# Designing an antibody against primosomal replication protein N

Primosomal replication protein N, here from Pseudomonadota, helps bacteria restart stalled DNA replication.

Target sequence: MNQLRLAATLAERDALRYTPAGVPVVNCILQYSGEAVEAQTPRQVEFAISAMGVGQVGQRLERLPLGTLLDCEGFLARKHRNSKALVFHITGCKAFEKD

The site spans a strand surface that includes Arg17, Val25 and Met52, a turn at Pro20 and Ala21, and a basic, polar loop from Lys79 to Ser83.

The starting binder is an antibody Fv: VH: QVQLVQSGAEVKKPGASVKVSCKASGYTYTNIVINWVRQAPGQGLEWMGWIVFDQGRTDYAQKVQGRVTMTADTSTSTAYMDLRSLRSDDTAVYYCARLMDPGYDYYLDVWGQGTTVTVSS VL: DIVMTQTPLSLSVTPGQPASISCKSSQSLTRVDGDAPLYWYLQKPGQPPQLLIYEASYRESGVPDRFSGSGSGTDFTLKISRVEAEDVGIYYCMQSFHLPFTFGQGTKVEIK

Computed backbone of the complex, before any changes:
Amino acid sequence: MNQLRLAATLAERDALRYTPAGVPVVNCILQYSGEAVEAQTPRQVEFAISAMGVGQVGQRLERLPLGTLLDCEGFLARKHRNSKALVFHITGCKAFEKD
Amino acid sequence: QVQLVQSGAEVKKPGASVKVSCKASGYTYTNIVINWVRQAPGQGLEWMGWIVFDQGRTDYAQKVQGRVTMTADTSTSTAYMDLRSLRSDDTAVYYCARLMDPGYDYYLDVWGQGTTVTVSS
Amino acid sequence: DIVMTQTPLSLSVTPGQPASISCKSSQSLTRVDGDAPLYWYLQKPGQPPQLLIYEASYRESGVPDRFSGSGSGTDFTLKISRVEAEDVGIYYCMQSFHLPFTFGQGTKVEIK
């Protein structure tokens, strides 16, 4: 099973682009800041993660304002076949209500 | 393993058309994107366009827009590039190449052997 | 169109010596996550091009580790740490940041 759920801010985004088949693709950066409990110890966790949305999710990401807090679900994959770096493939996202 | 085998060399006169074929073998699923890239004698590489096999979608480089038609026959796994109204500066080796896109960044990993097209009066 | 400019256009290298090829793009190729769809190909005499480096810095399978790619933004470099006789040919950079895909002019590498 390869499933990730992450509530994070849409921090940066590339322009919408298309696959040869005409499918929308948006590359972006999600920024997380929150608290976690590990071995019964609370800790602050902050990170940026590379992400992308394909198809309808890509169109949604393109339209959202930067700074939007998103509830994202999807899966992790390598950026490239010889890379240890990961990309979060967002298969679904919902904006949290804000302002 | 995927291999791309192209049709043989062609000699044409100005104003004629040429149709180059590119047969994919070792291919196990239905959707492949074939690009066409040409190389004039002593010159660099020029991307001409692509065709998406399953959908028949194409994109052409603006320099050849209006003179080129790219098609595919999925039953034979063969792509075709038809270039019309040939000029002497269309003399080149024409390559087909498979598009790879594992992370939605595109590159050409498997190339055909090339087809020499000579346009002369 | 994104113009790709290679320098030098020709190199003559003593076997075992390093070589360095520059590729400059007319606009940035770097995405927000730092990746650049920039590729290096080698065309050996009488052969079609073959992929050496993908995403600016990753070696394709079967490519010797004497080849390395680097760079970001508009400036990219291919290095060969020790040139061998089999490395002779024309090297091209290519971008797929947007259509049309474009190649550098090529750099011919020869053995002295």

Binder residues are marked VH or VL, and the rest belong to the target. Numbering runs sequentially along each chain, without an antibody numbering scheme. Every structure and effect described here is computed rather than measured. Each design modifies the baseline, the best binder so far.

## 1. VH Leu99 and VL Glu55

What's the predicted effect on binding of changing VH leucine 99 to valine and VL glutamate 55 to serine? Negative.

The shorter VH Val99 no longer rests against Pro20, while VL Ser55 keeps its contact with His80 and adds a hydrogen bond. Poorer cover of the proline may be the cost, though either replacement could be responsible.

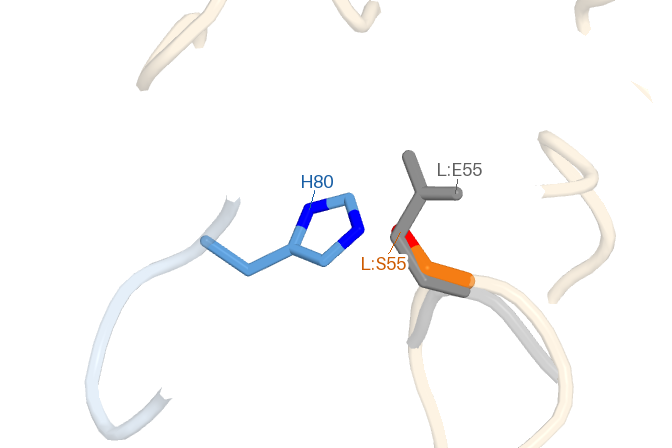
VL glutamate 55 to serine beside His80, with the old side chain gray, the new one orange and the target blue. Only one of the repeated predictions is pictured each time, with dashes for its possible hydrogen bonds; the text goes by what most predictions agree on, which may be fewer bonds.

## 2. VL Arg31 and VL Val32

What does changing VL arginine 31 to asparagine and VL valine 32 to isoleucine do to predicted affinity? Lowers it sharply.

VL Asn31 gives up contact with Arg17, while VL Ile32 keeps the valine's partners. Farther away, VH Tyr104 loses Arg17, Thr19 and Val25, suggesting that the pair shifts how the antibody sits.

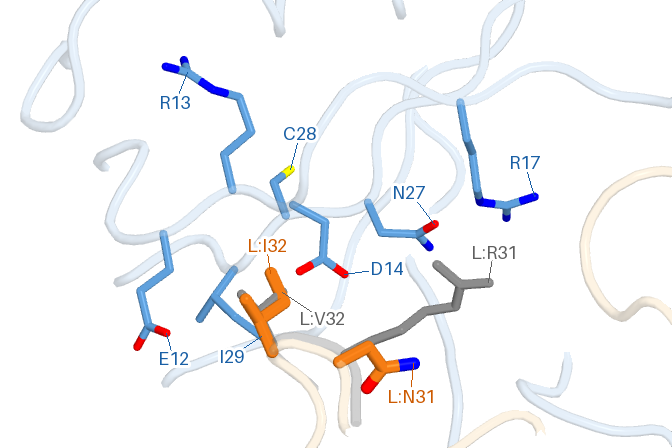
VL arginine 31 to asparagine and VL valine 32 to isoleucine, near Asp14, Arg17 and Ile29.

## 3. VL Tyr54 and VL Glu60

Could changing VL tyrosine 54 to glutamine and VL glutamate 60 to aspartate boost binding? No, predicted binding stays about level.

VL Gln54 hydrogen-bonds to His80 but lets go of Arg81 and Asn82, and the shorter VL Asp60 loses the salt bridge to Arg81. The contacts don't explain why these losses cost so little. The baseline stays.

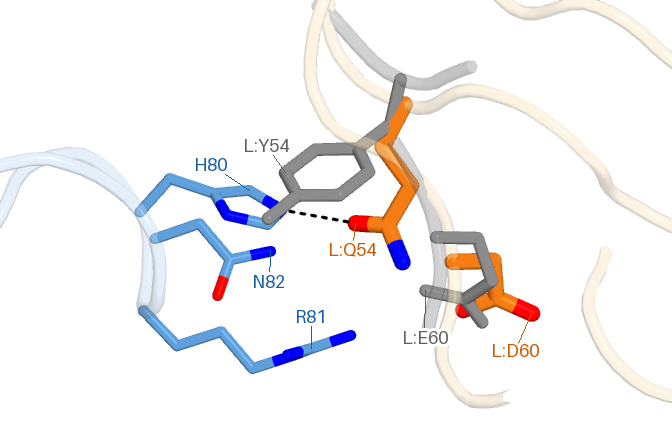
VL tyrosine 54 to glutamine and VL glutamate 60 to aspartate, with His80, Arg81 and Asn82.

## 4. VH Trp50 and VL Glu60

Does changing VH tryptophan 50 to glutamine and VL glutamate 60 to glutamine enhance binding? No, it greatly reduces predicted binding.

In the baseline, VH Trp50 lies against Pro20 and VL Glu60 pairs with Arg81. The variant cannot be placed reliably on the target, so its contacts are unknown. Aromatic faces suit proline rings, making the lost tryptophan a plausible cause.

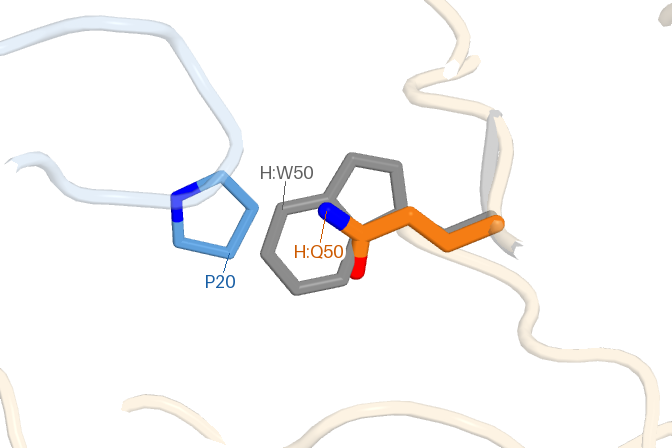
VH tryptophan 50 to glutamine, with Pro20.

## 5. VH Asp105 and VH Tyr106

Might changing VH aspartate 105 to proline and VH tyrosine 106 to arginine weaken binding? Yes, much poorer binding is expected.

VH Pro105 touches His80 where the aspartate paired with Arg17. VH Arg106 abandons Pro20 and brings a positive charge near Arg17. Repulsion and a constrained backbone may both unsettle CDR-H3, the third VH binding loop, where VH Tyr104 also loses contacts.

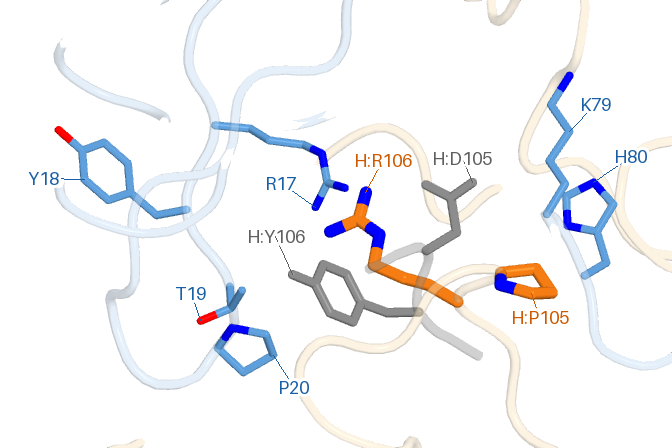
VH aspartate 105 to proline and VH tyrosine 106 to arginine, near Arg17, Pro20 and His80.

## 6. VL Asp33 and VL Tyr58

What's the predicted effect on binding of changing VL aspartate 33 to phenylalanine and VL tyrosine 58 to histidine? Negative.

VL Phe33 spreads over a patch including Ile29 and Val87, but forfeits the salt bridge and backbone hydrogen bond to Lys79. VL His58 bonds to His80 while losing Asn82 and Ser83. Extra packing apparently fails to repay a looser hold on this loop.

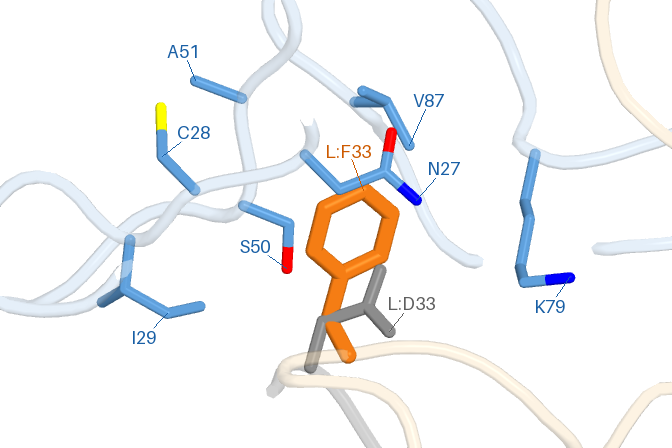
VL aspartate 33 to phenylalanine, among Ile29, Ser50, Lys79 and Val87.

## 7. VH Tyr104 and VL Arg31

What does changing VH tyrosine 104 to methionine and VL arginine 31 to lysine do to computed affinity? Lowers it.

VH Tyr104 covers Thr19, Val25, Met52 and Val54, and its backbone bonds to Arg17. The flexible methionine finds no stable contact, suggesting that this largely nonpolar patch prefers a broad ring. VL Lys31 keeps a positive charge near Arg17 but loses the packing.

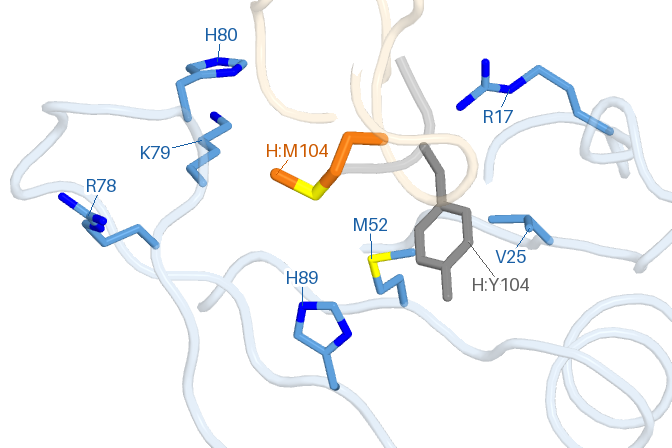
VH tyrosine 104 to methionine, with Arg17, Val25 and Met52.

## 8. VH Trp50 and VL Asp33

Could changing VH tryptophan 50 to isoleucine and VL aspartate 33 to tyrosine boost binding? No, predicted binding falls steeply.

VH Ile50 still touches Pro20, but VH Val33 and VH Gln55 come away from that turn. VL Tyr33 packs widely and bonds to Asn27 and the Ala51 backbone, yet loses the aspartate's bonds to Lys79. The first replacement may be too small and the second too bulky.

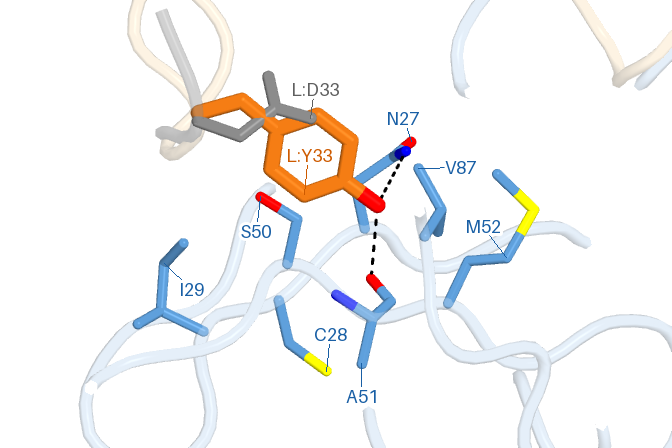
VL aspartate 33 to tyrosine, near Asn27, Ala51 and Val87.

## 9. VH Gly103 and VL Asp33

Does changing VH glycine 103 to asparagine and VL aspartate 33 to threonine enhance binding? Yes, it enhances predicted binding.

Where glycine only grazed the target, VH Asn103 hydrogen-bonds to His89 and the backbone of Arg78 and Lys79. The compact VL Thr33 loses the Lys79 salt bridge but keeps the backbone bond and its contact with Ser50. The new polar contacts plausibly drive the gain, and both replacements enter the baseline.

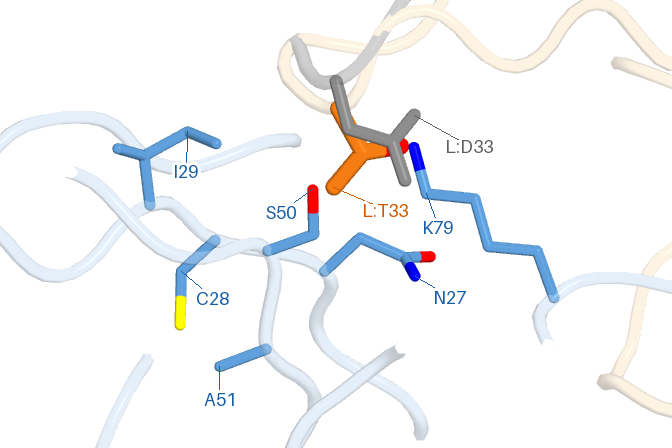
VL aspartate 33 to threonine, beside Ser50 and Lys79.

## 10. VH Tyr106 and VL Val32

Might changing VH tyrosine 106 to tryptophan and VL valine 32 to histidine weaken binding? Yes, poorer binding is expected.

VH Trp106 keeps Pro20 and also reaches Thr19. VL His32 gains a hydrogen bond to Glu12 but loses the valine's packing against Arg13, Cys28 and Ile29. A polar ring may fit that niche less well.

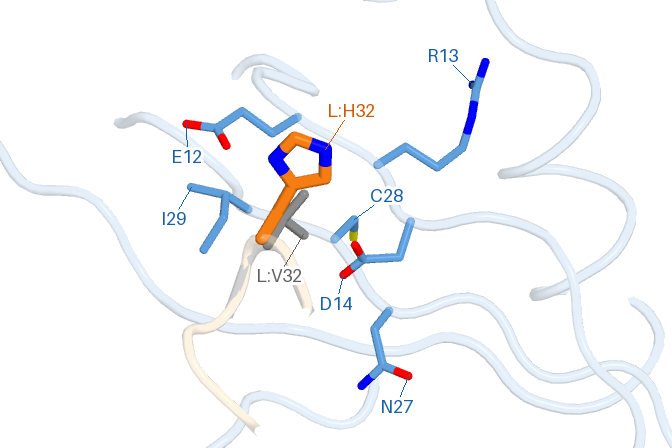
VL valine 32 to histidine, with Glu12, Arg13, Cys28 and Ile29.

## 11. VH Pro102 and VL Arg31

What's the predicted effect on binding of changing VH proline 102 to aspartate and VL arginine 31 to tyrosine? Positive.

The proline had no lasting contact, whereas VH Asp102 nestles against His80 and Arg81 and bonds to the latter's backbone. VL Tyr31 replaces a like-charge encounter with Arg17 by a hydrogen bond. Both changes seem suited to a positively charged surface, and both join the baseline.

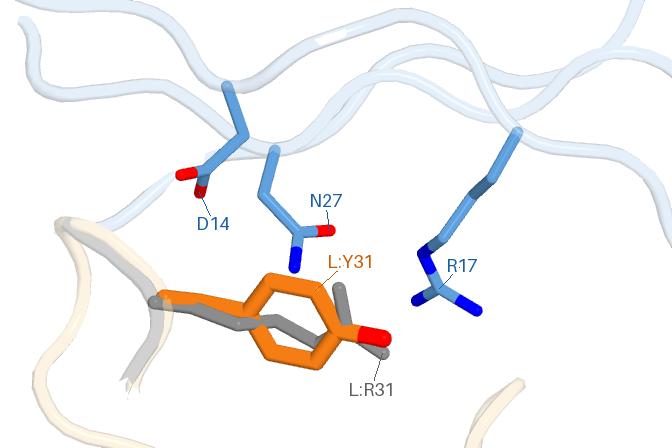
VL arginine 31 to tyrosine, beside Asp14 and Arg17.

## 12. VH Asn103 and VL Val32

What does changing VH asparagine 103 to tyrosine and VL valine 32 to isoleucine do to modelled affinity? Lowers it greatly.

VH Tyr103 drops the His89 bond and takes up the patch and Arg17 bond that VH Tyr104 held, suggesting that CDR-H3 slips out of register. VL Ile32 keeps the valine's contacts, but it also featured in design 2's large drop and cannot be cleared.

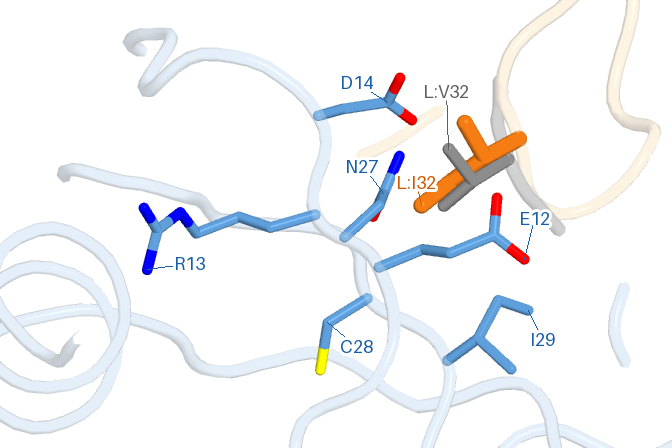
VL valine 32 to isoleucine, near Glu12, Asp14 and Ile29.

## 13. VH Gln55 and VH Tyr107

Could changing VH glutamine 55 to phenylalanine and VH tyrosine 107 to asparagine boost binding? No, it is predicted to stay roughly level.

VH Phe55 touches Ala21 just as glutamine did. VH Asn107 loses the hydrogen bond to Arg81, perhaps offset by a new salt bridge from VH Asp102 to that arginine. Neither replacement is kept.

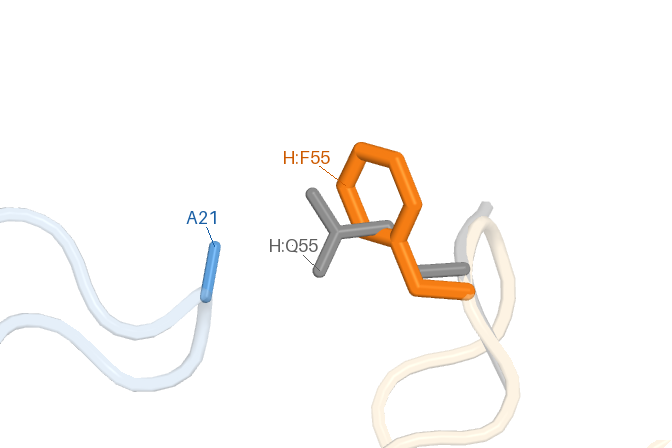
VH glutamine 55 to phenylalanine, beside Ala21.

## 14. VH Tyr107 and VL Tyr31

Does changing VH tyrosine 107 to phenylalanine and VL tyrosine 31 back to arginine enhance binding? No, predicted binding is essentially unaltered.

Lacking the hydroxyl, VH Phe107 loses the bond to Arg81, and VL Arg31 again faces Arg17 with a like charge. This tolerance hints that VH Asp102 mattered more in design 11, although no variant tests it alone. The baseline stays.

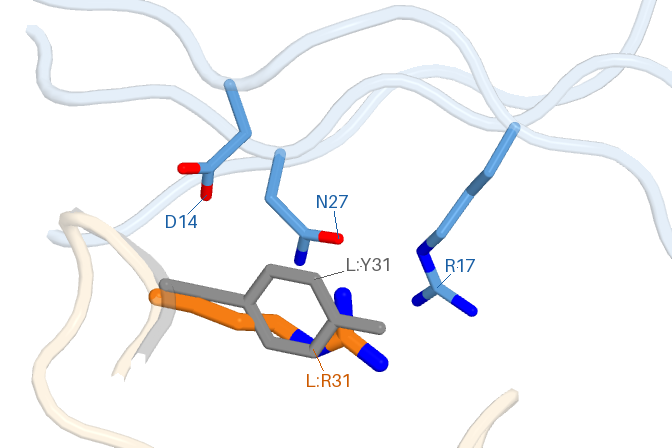
VL tyrosine 31 to arginine, with Asp14 and Arg17.

## 15. VL Val32 and VL Tyr54

Might changing VL valine 32 to leucine and VL tyrosine 54 to leucine weaken binding? Yes, weaker binding is expected.

VL Leu32 retains most of the valine's contacts but misses Cys28. VL Leu54, in the framework, loses the tyrosine's hydrogen bonds to Asn82 and the Arg81 backbone. Altered shape, lost polarity or both could account for the decline.

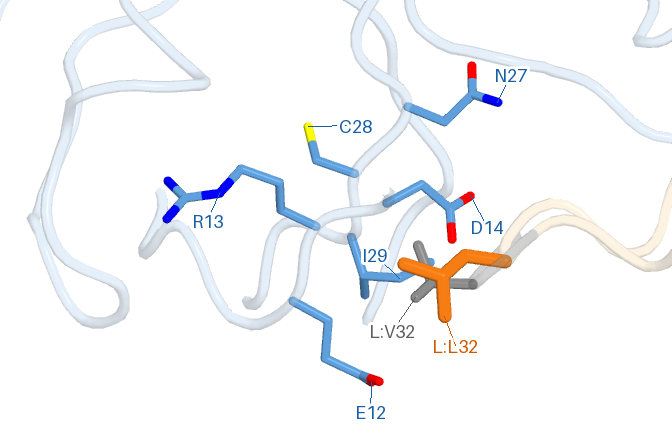
VL valine 32 to leucine, among Asp14, Cys28 and Ile29.

## 16. VH Arg57 and VH Tyr104

What's the computed effect on binding of changing VH arginine 57 to asparagine and VH tyrosine 104 to proline? Strongly negative.

VH Asn57 still bonds to the Pro20 backbone and adds a bond to that of Ala21. VH Pro104 preserves the backbone bond to Arg17 but none of the tyrosine's packing, and its neighbors lose polar contacts. As in design 7, the missing aromatic ring is the likelier cause.

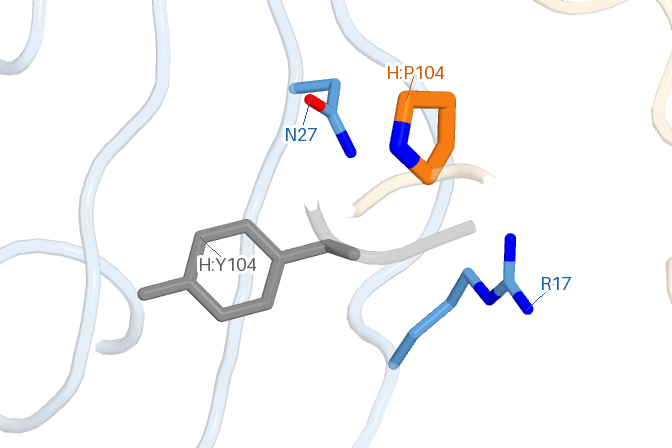
VH tyrosine 104 to proline near Arg17 and Asn27, with the old binder overlaid on the new pose.

## 17. VH Val33 and VH Tyr106

What does changing VH valine 33 to glycine and VH tyrosine 106 to glutamine do to predicted affinity? Lowers it.

Both original residues press against Pro20. VH Gly33 has no side chain to do so, and VH Gln106 keeps the contact without an aromatic face. Together they probably leave the proline less well enclosed.

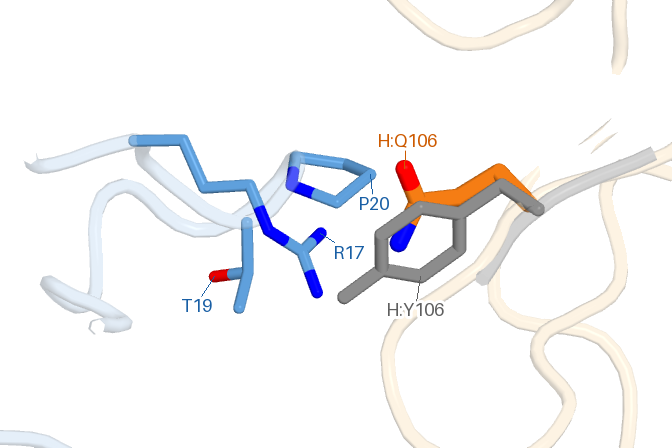
VH tyrosine 106 to glutamine, beside Thr19 and Pro20.

## 18. VH Asp105 and VL Asp35

Could changing VH aspartate 105 to asparagine and VL aspartate 35 to asparagine boost binding? No, similar binding is predicted.

VH Asn105 trades the Arg17 salt bridge for a bond to the Lys79 backbone. VL Asn35 stays against Lys79 but loses His80. A new salt bridge between VH Asp102 and Arg81 may help compensate. Neither replacement is kept.

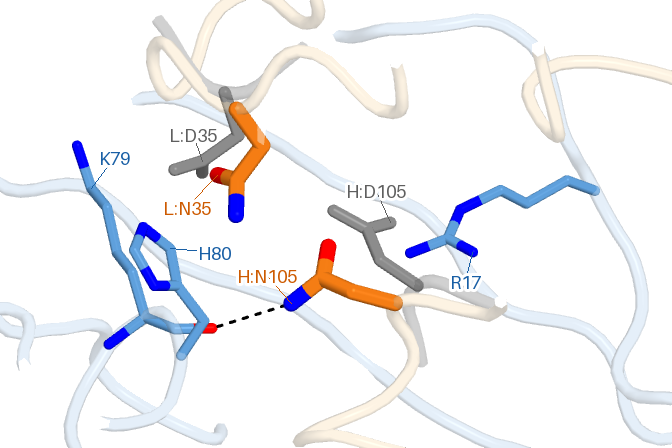
VH aspartate 105 to asparagine and VL aspartate 35 to asparagine, with Arg17, Lys79 and His80.

## What this target wants

The best binder is design 11, predicted to bind far better than the start, with a confidently modelled interface. It carries VH proline 102 to aspartate, VH glycine 103 to asparagine, VL arginine 31 to tyrosine and VL aspartate 33 to threonine.

Final sequence: VH: QVQLVQSGAEVKKPGASVKVSCKASGYTYTNIVINWVRQAPGQGLEWMGWIVFDQGRTDYAQKVQGRVTMTADTSTSTAYMDLRSLRSDDTAVYYCARLMDDNYDYYLDVWGQGTTVTVSS VL: DIVMTQTPLSLSVTPGQPASISCKSSQSLTYVTGDAPLYWYLQKPGQPPQLLIYEASYRESGVPDRFSGSGSGTDFTLKISRVEAEDVGIYYCMQSFHLPFTFGQGTKVEIK

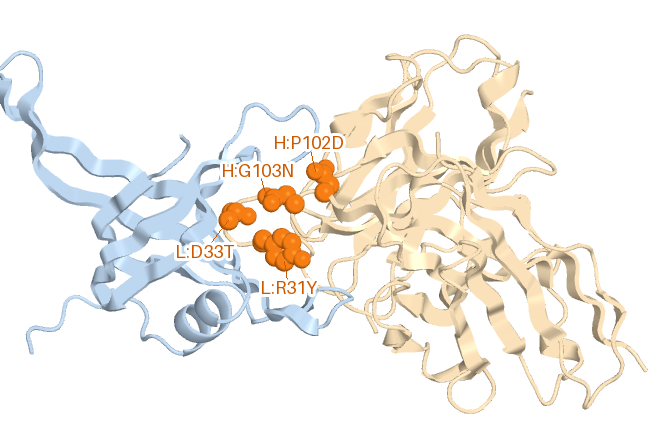
The final complex, with the target pale blue, the binder pale orange and the changed side chains as orange spheres.

Because replacements come in pairs, preferences at single positions are inferences. The predictions favor a nonpolar enclosure for Pro20, with aromatic VH Trp50 and VH Tyr106 supported by VH Val33, and the ring of VH Tyr104 over Val25, Met52 and Val54. They also favor small polar side chains in CDR-H3, with VH Asp102 meeting His80 and Arg81, and VH Asn103 reaching His89. On VL, they favor valine at 32 and a compact residue at 33 that preserves the backbone bond to Lys79.

VH positions 55 and 107 and VL position 35 appear more forgiving, and several salt bridges can go at little predicted cost. The changes to avoid are thinning the packing around Pro20, removing the ring of VH Tyr104, introducing proline at VH 104 or 105, and adding bulk at VH 103, VL 32 or VL 33, even when the larger side chain touches more of the target.